The target is a DUF86 domain-containing protein from Thermoactinomycetaceae.

Target sequence: MIYDVDTERIEIQLDYLEQCIRVMQETLEDLTQKPGLVSFFAASRAVHIAVECVIDVGSVMIDGFIMRDPGGYLDIIDILEDEQVVPSDGTGRLKEWVRLRDRLVRRYHEVDHEELASHLKDIGVFTAYTDWVRDYLTRELGPAYPKRKEGSR

Starting binder sequence: SNIEEREAFIEEAAEKHGVLVEEFEKKVKKYGKSKLELLEKAKKILDVGALLIEKMVKNIDGPPASFEHRQEKFELVLKAVNLLFEMIDQ

Co-folded model of the target and the binder:
Amino acid sequence: MIYDVDTERIEIQLDYLEQCIRVMQETLEDLTQKPGLVSFFAASRAVHIAVECVIDVGSVMIDGFIMRDPGGYLDIIDILEDEQVVPSDGTGRLKEWVRLRDRLVRRYHEVDHEELASHLKDIGVFTAYTDWVRDYLTRELGPAYPKRKEGSR
Amino acid sequence: SNIEEREAFIEEAAEKHGVLVEEFEKKVKKYGKSKLELLEKAKKILDVGALLIEKMVKNIDGPPASFEHRQEKFELVLKAVNLLFEMIDQ
Repeated sequence: MIYDVDTERIEIQLDYLEQCIRVMQETLEDLTQKPGLVSFFAASRAVHIAVECVIDVGSVMIDGFIMRDPGGYLDIIDILEDEQVVPSDGTGRLKEWVRLRDRLVRRYHEVDHEELASHLKDIGVFTAYTDWVRDYLTRELGPAYPKRKEGSR
Repeated sequence: SNIEEREAFIEEAAEKHGVLVEEFEKKVKKYGKSKLELLEKAKKILDVGALLIEKMVKNIDGPPASFEHRQEKFELVLKAVNLLFEMIDQ
């Protein structure tokens, strides 16, 4: 056990990210069939929190694995690619979500139903991110990383 | 080449770290509980050094900024351990 990585915090955040994914999936159907303000706000909040979970997990990994210092959210994704946590074909997809999150926070009135729905077609990158992080933790920590049991909630 | 330079750094770092680990073990035997707090700090910093070497090996062909960051941290490990050893010997 050479690394001091807060895997408990990582798992808490990955579990919460999975809840956000479920909300995004449920609201995508509503946004396409019967768009309304409630579904839009639920999706927007789920996207915002999903990105925060991605970034927080990345920050914990940067600290624990002594990666280079980040210059911001987009740079955190670059560092994770540099360290082979995130594959190169995942980096651009995650960065698009980070950029959308910034707009939802700073310019929320400029993001409409159509644009949000178009982004939600790539919810899959969030699921992939949870797999990439857990795979990396397994490779680097081995027995020191307790495997998550399916169905634990 | 950059890879050859990185290999040379890692080889020297592993040698220096190994010497410090041996010296640490001698100080544990010599001072034991009388210097427990300082010995525990030195052990933690030596463990960080081992981590840095492992990551430099695994990522030997990685971006310069990532490798150089770990080089800089390793040099700080060496300085911190030597300072703690001086404090322990006092």

All structures and binding effects described here are inferred by computation, not observed.

## Step 1

How does the starting binder respond to K58E, P63H and R70H together?

It ranks worse and is set aside. In the parent, K58 forms a salt bridge with target E140, P63 rests against target D82, and R70 pairs with target E83 while hydrogen bonding to the backbone of target F65 and I66. The variant has no reliable pose, and no single substitution can be blamed.

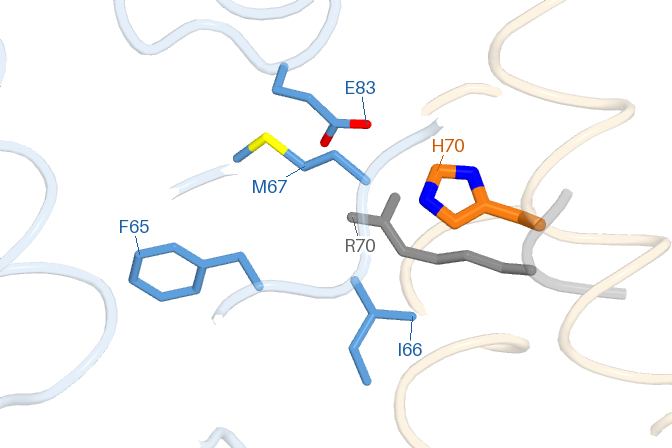
R70H near target F65, I66, M67 and E83, with the old side chain gray, the new one orange and target residues blue. Throughout, dashed lines are the polar contacts of just the one model drawn; the description keeps to bonds found in a majority of the models.

## Step 2

What does K55Y do in helix 2?

It is predicted to be damaging. K55 hydrogen bonds to target Y136 and pairs with target E140. Tyrosine lacks the positive charge, which may explain why the variant cannot be placed with confidence.

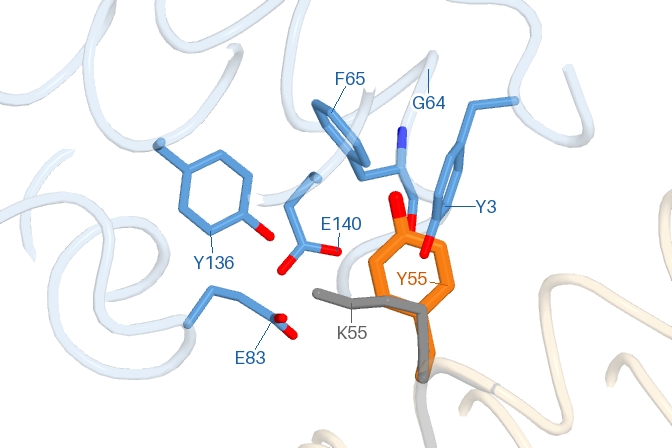
K55Y laid onto the parent's pose, near target F65, Y136 and E140.

## Step 3

How does D47N, also in helix 2, fare?

It ranks better and becomes the parent. Aspartate only grazes target I2, whereas asparagine packs against it. A neutral amide plausibly sits more easily beside this hydrophobic residue.

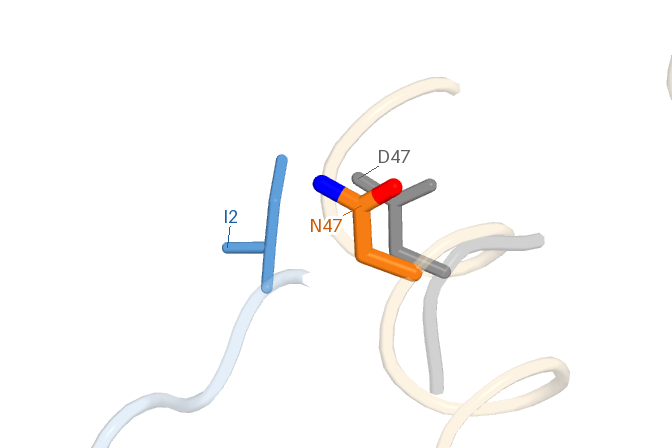
D47N beside target I2.

## Step 4

What follows from P63A in the loop and R70P in helix 3?

The pair is predicted to be tolerated but brings no gain, so the parent stays. The binder adopts another pose, in which neither position keeps steady contact with the target. The tie therefore says little about their value in the original pose.

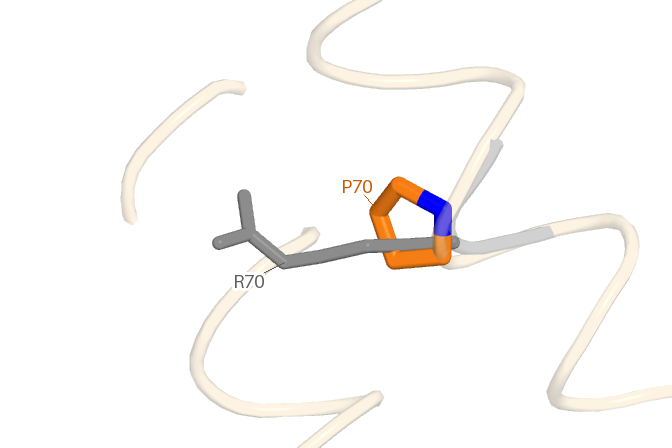
R70P, with the old binder laid onto the new pose and no target residue close enough to draw.

## Step 5

Where does N47L with R70K rank?

It ranks about level with the parent, which is kept. The pose again differs, and the two positions give up their contacts with target I2, F65, I66 and E83. These losses do not explain the tie.

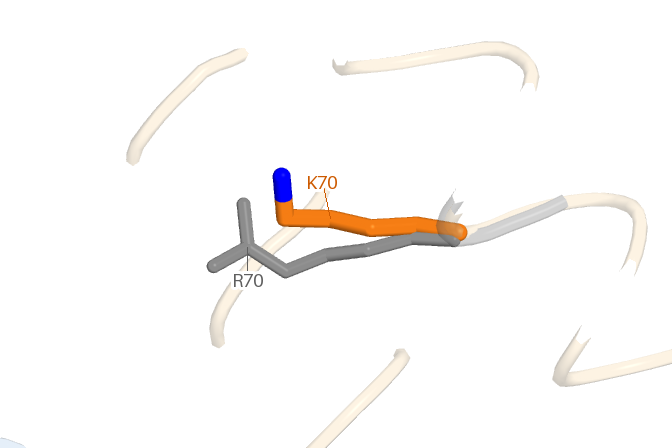
R70K, with the old binder laid onto the new pose and no target residue within range.

## Step 6

What happens with L51Y in helix 2 plus A65K and S66N in helix 3?

The trio is predicted to be advantageous and is carried forward. L51 lay against target Y3 and I66; tyrosine covers target I2, F65 and I66 and hydrogen bonds to the F65 backbone. Binder N66 turns serine's glancing contacts into hydrogen bonds with target R68 and D82, while binder K65, like alanine, only brushes R68.

The new bonds probably outweigh two losses, E54's hydrogen bond to target Y3 and K58's bridge to target E140, though the credit cannot be divided.

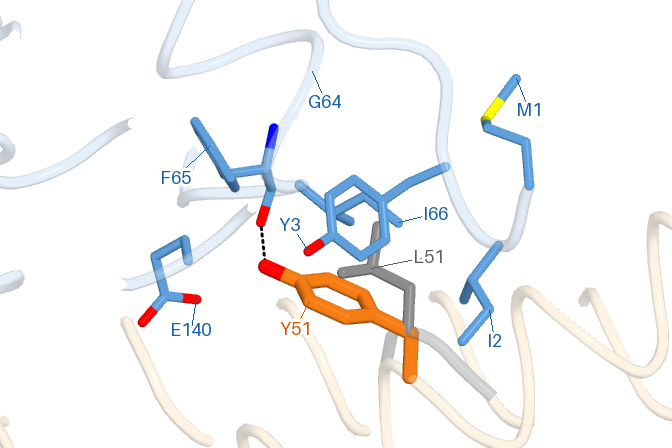
L51Y among target I2, Y3, F65 and I66.

## Step 7

How do V48I and R70Y compare with this parent?

They rank far worse. I48 packs against target I2 and Y70 hydrogen bonds to target E83, but arginine's salt bridge and backbone bonds disappear. Binder L52 also leaves target I66, and K55 switches from target E140 to E83. K58 regains E140, apparently too little to compensate.

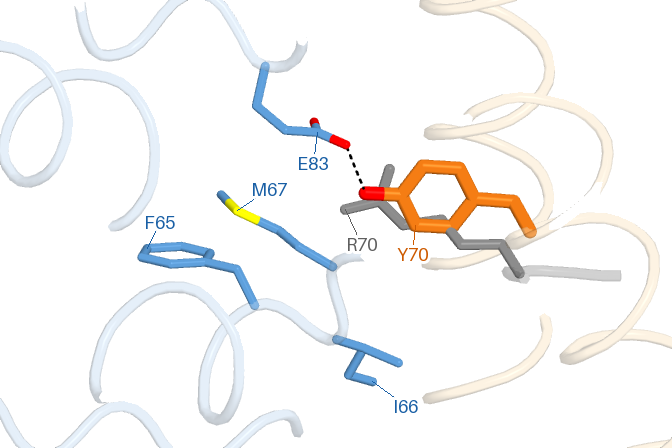
R70Y near target F65, I66, M67 and E83.

## Step 8

What about V48F alone, in helix 2?

Heavy damage is predicted. Valine lightly touches target I66, and with phenylalanine no dependable pose emerges. The ring may be too bulky for this site.

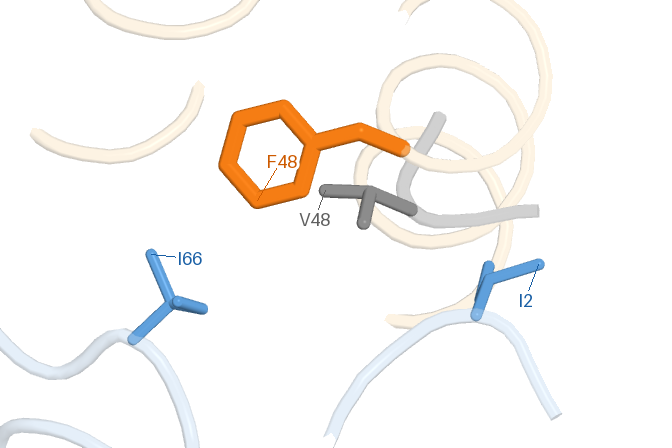
V48F near target I2 and I66.

## Step 9

What is the effect of K44A in helix 2 with K73L in helix 3?

The variant ranks far below the parent. Position 44 has no steady target contact either way. K73 packs against target I66, which leucine hardly reaches, and binder H69 loses its packing on target I66 and M67. Lysine's long hydrocarbon stem may supply reach that leucine lacks.

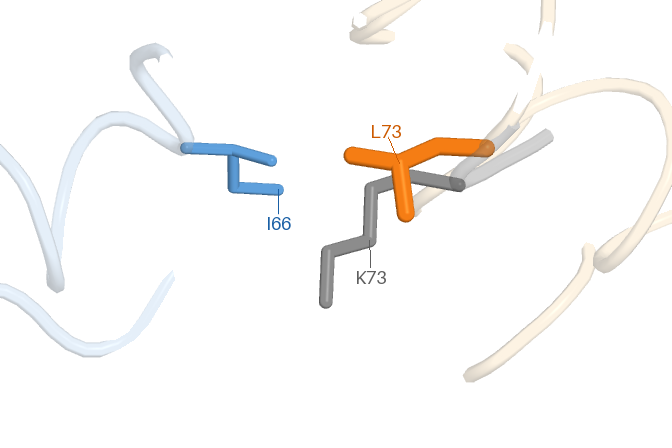
K73L beside target I66.

## Step 10

How does the binder take P63K with R70K?

The combination is predicted to be severely damaging. K63 still contacts target D82 and K70 still pairs with target E83, but the backbone bonds to target F65 and I66 vanish. Binder L52 and H69 also slip off I66, despite gains elsewhere. In this pose, charge alone seems no replacement for arginine's several hydrogen bond donors.

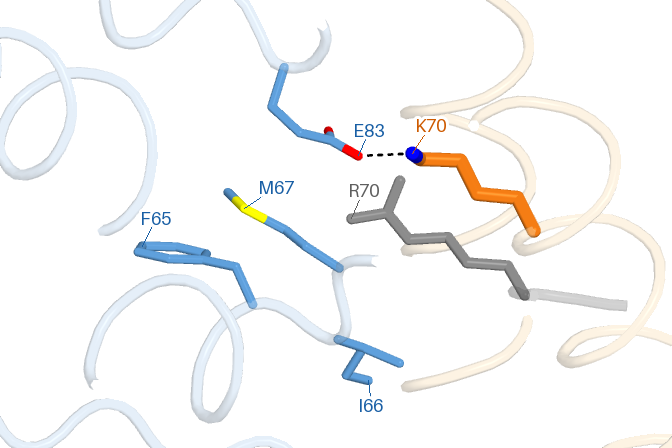
R70K near target F65, I66, M67 and E83.

## Step 11

What if N47D accompanies R70Y?

This ranks worse, and the parent stays. D47 keeps the contact with target I2, but Y70 again trades arginine's bridge and backbone bonds for a hydrogen bond and packing with target E83. The pose shifts, separating L52 from target I66 and K55 from target E140. The resemblance to step 7 points toward the shared tyrosine.

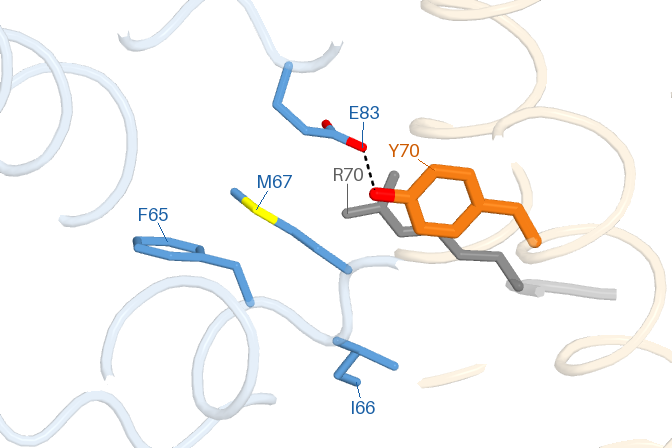
R70Y beside target F65, I66, M67 and E83.

## Step 12

What comes of V19A in helix 1 with E54R in helix 2?

The pair ranks better and is adopted. Neither V19, A19 nor E54 makes steady target contact, but R54 forms a salt bridge with target E140, and K58 recovers its own. Swapping a negative charge for a positive one near this glutamate is the likely benefit.

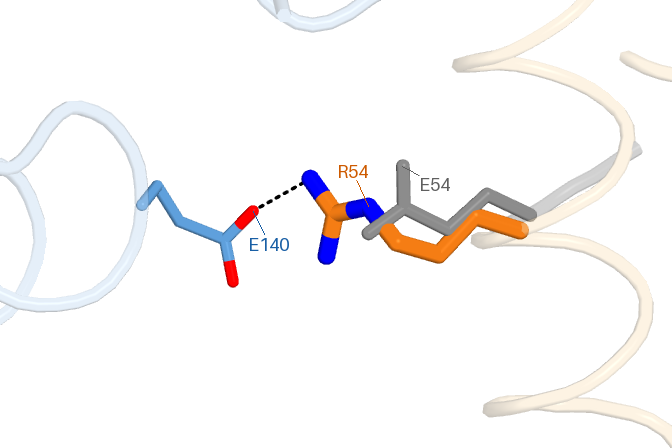
E54R beside target E140.

## Step 13

How do R54Q and N66D perform?

They are predicted to be damaging. Neutral Q54 loses the bridge to target E140. Binder D66 gains one with target R68, but gives up the hydrogen bond to target D82 and brings negative charge close to D82 and E83. Either substitution could be responsible.

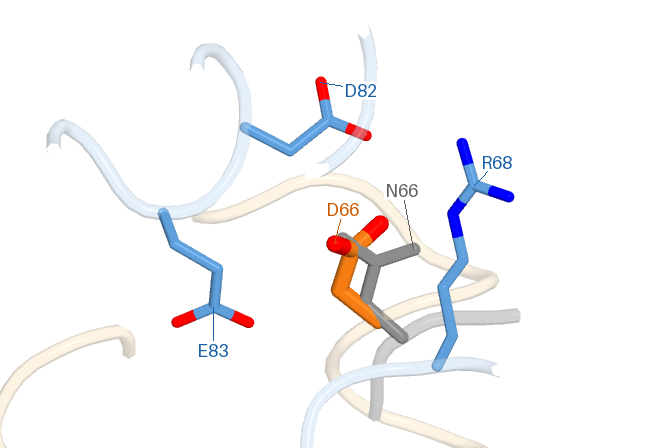
N66D among target R68, D82 and E83.

## Step 14

What do E7K in helix 1 and V57A in helix 2 do?

They rank better and join the parent. Neither position steadily touches the target before or after, so the contacts offer no explanation.

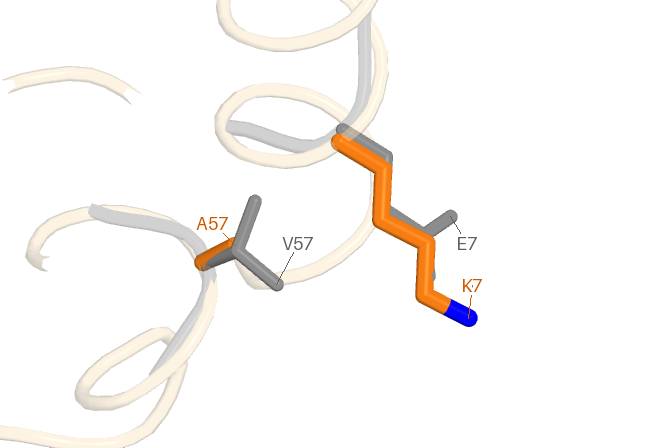
E7K and V57A, with no target residue near enough to draw.

## Step 15

What results from K58E with N59L, both in helix 2?

An advantage is predicted, and both are kept. N59 only skimmed target E83, whereas leucine packs against target E83 and Q84. E58 replaces a salt bridge with like charge near target E140. The added packing may outweigh that cost while R54 and K55 still engage E140, but neither substitution is tested alone.

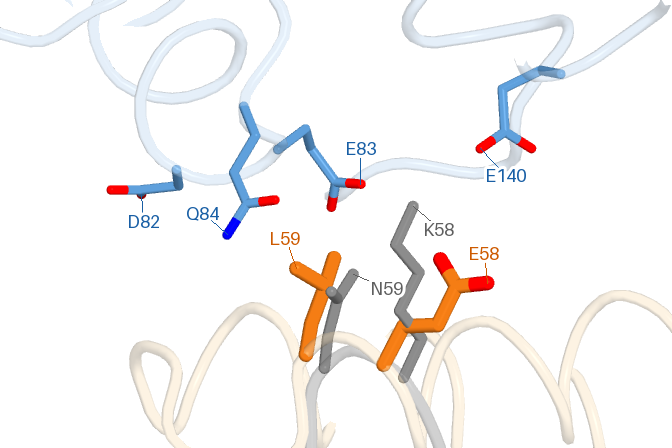
N59L and K58E near target D82, E83, Q84 and E140.

## Step 16

How does R54A fare by itself?

It ranks worse. Alanine cannot form arginine's bridge to target E140, and the binder takes a different pose. This single substitution supports the inference that R54 helps hold the binder in place.

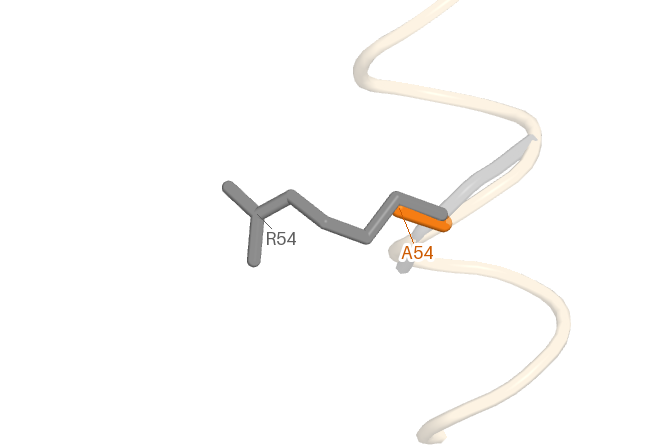
R54A, with the old binder laid onto the new pose and no target residue close enough to show.

## Step 17

What happens when R54H is combined with K73Q?

The result ranks far worse. The parent uses these positions to pair with target E140 and pack against target I66, and the variant has no trustworthy pose. Histidine is shorter than arginine and mostly neutral, so losing the bridge is a plausible contributor.

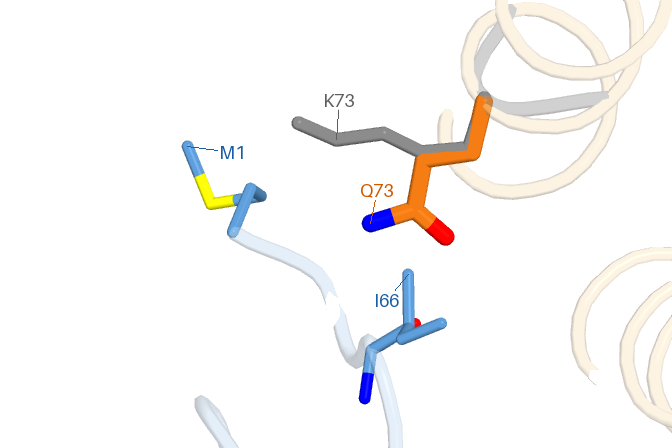
K73Q laid onto the parent's pose, near target M1 and I66.

## Step 18

Where does L52Y in helix 2 with K65E in helix 3 land?

It lands far below the parent. L52 packs against target I66, and binder K65 against target R68 despite their like charges. Glutamate might seem a better partner for R68, yet no convincing pose is found. Tyrosine may crowd I66, although the two effects cannot be separated.

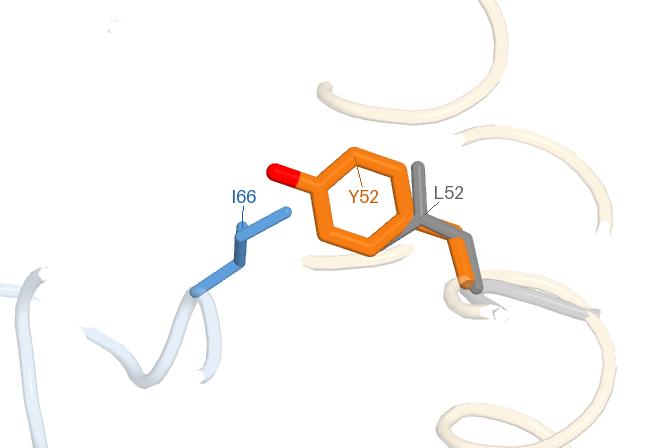
L52Y laid onto the parent's pose, beside target I66.

## What this target wants

The best design comes from step 15. It ranks far better than the start, has a confidently predicted interface, and carries E7K, V19A, D47N, L51Y, E54R, V57A, K58E, N59L, A65K and S66N.

Final binder sequence: SNIEERKAFIEEAAEKHGALVEEFEKKVKKYGKSKLELLEKAKKILNVGAYLIRKMAELIDGPPKNFEHRQEKFELVLKAVNLLFEMIDQ

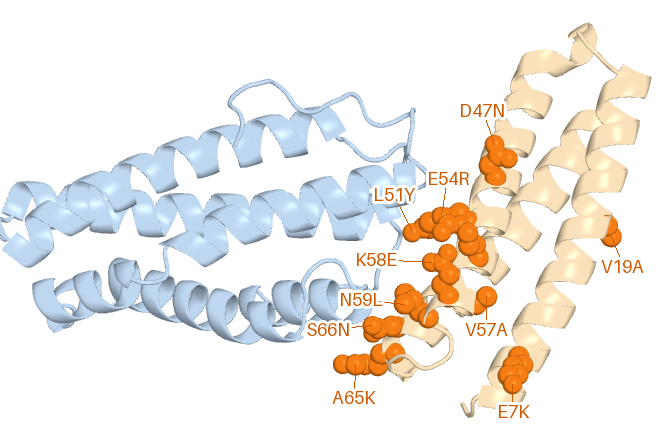
The final complex, with the target pale blue, the binder pale orange and side chains that differ from the start as orange spheres.

The predictions favor surrounding target I66 with binder Y51, L52, H69 and K73. They also favor hydrogen bonds to that loop's backbone, from Y51 to target F65, H69 to target M67, and R70 to target F65 and I66.

Around this center, the preferred design uses long, positive side chains: R54 and K55 for target E140, and R70 for target E83. Neutral amides suit binder position 47, near target I2, and position 66, between target R68 and D82. Binder L59 and P63 add nonpolar packing against target D82, E83 and Q84.

The predictions discourage phenylalanine at binder position 48 and loss of positive charge at 54 or 55. Less certainly, since these come only in combinations, they argue against replacing R70 or K73, enlarging L52, or putting an acid at binder position 65 or 66.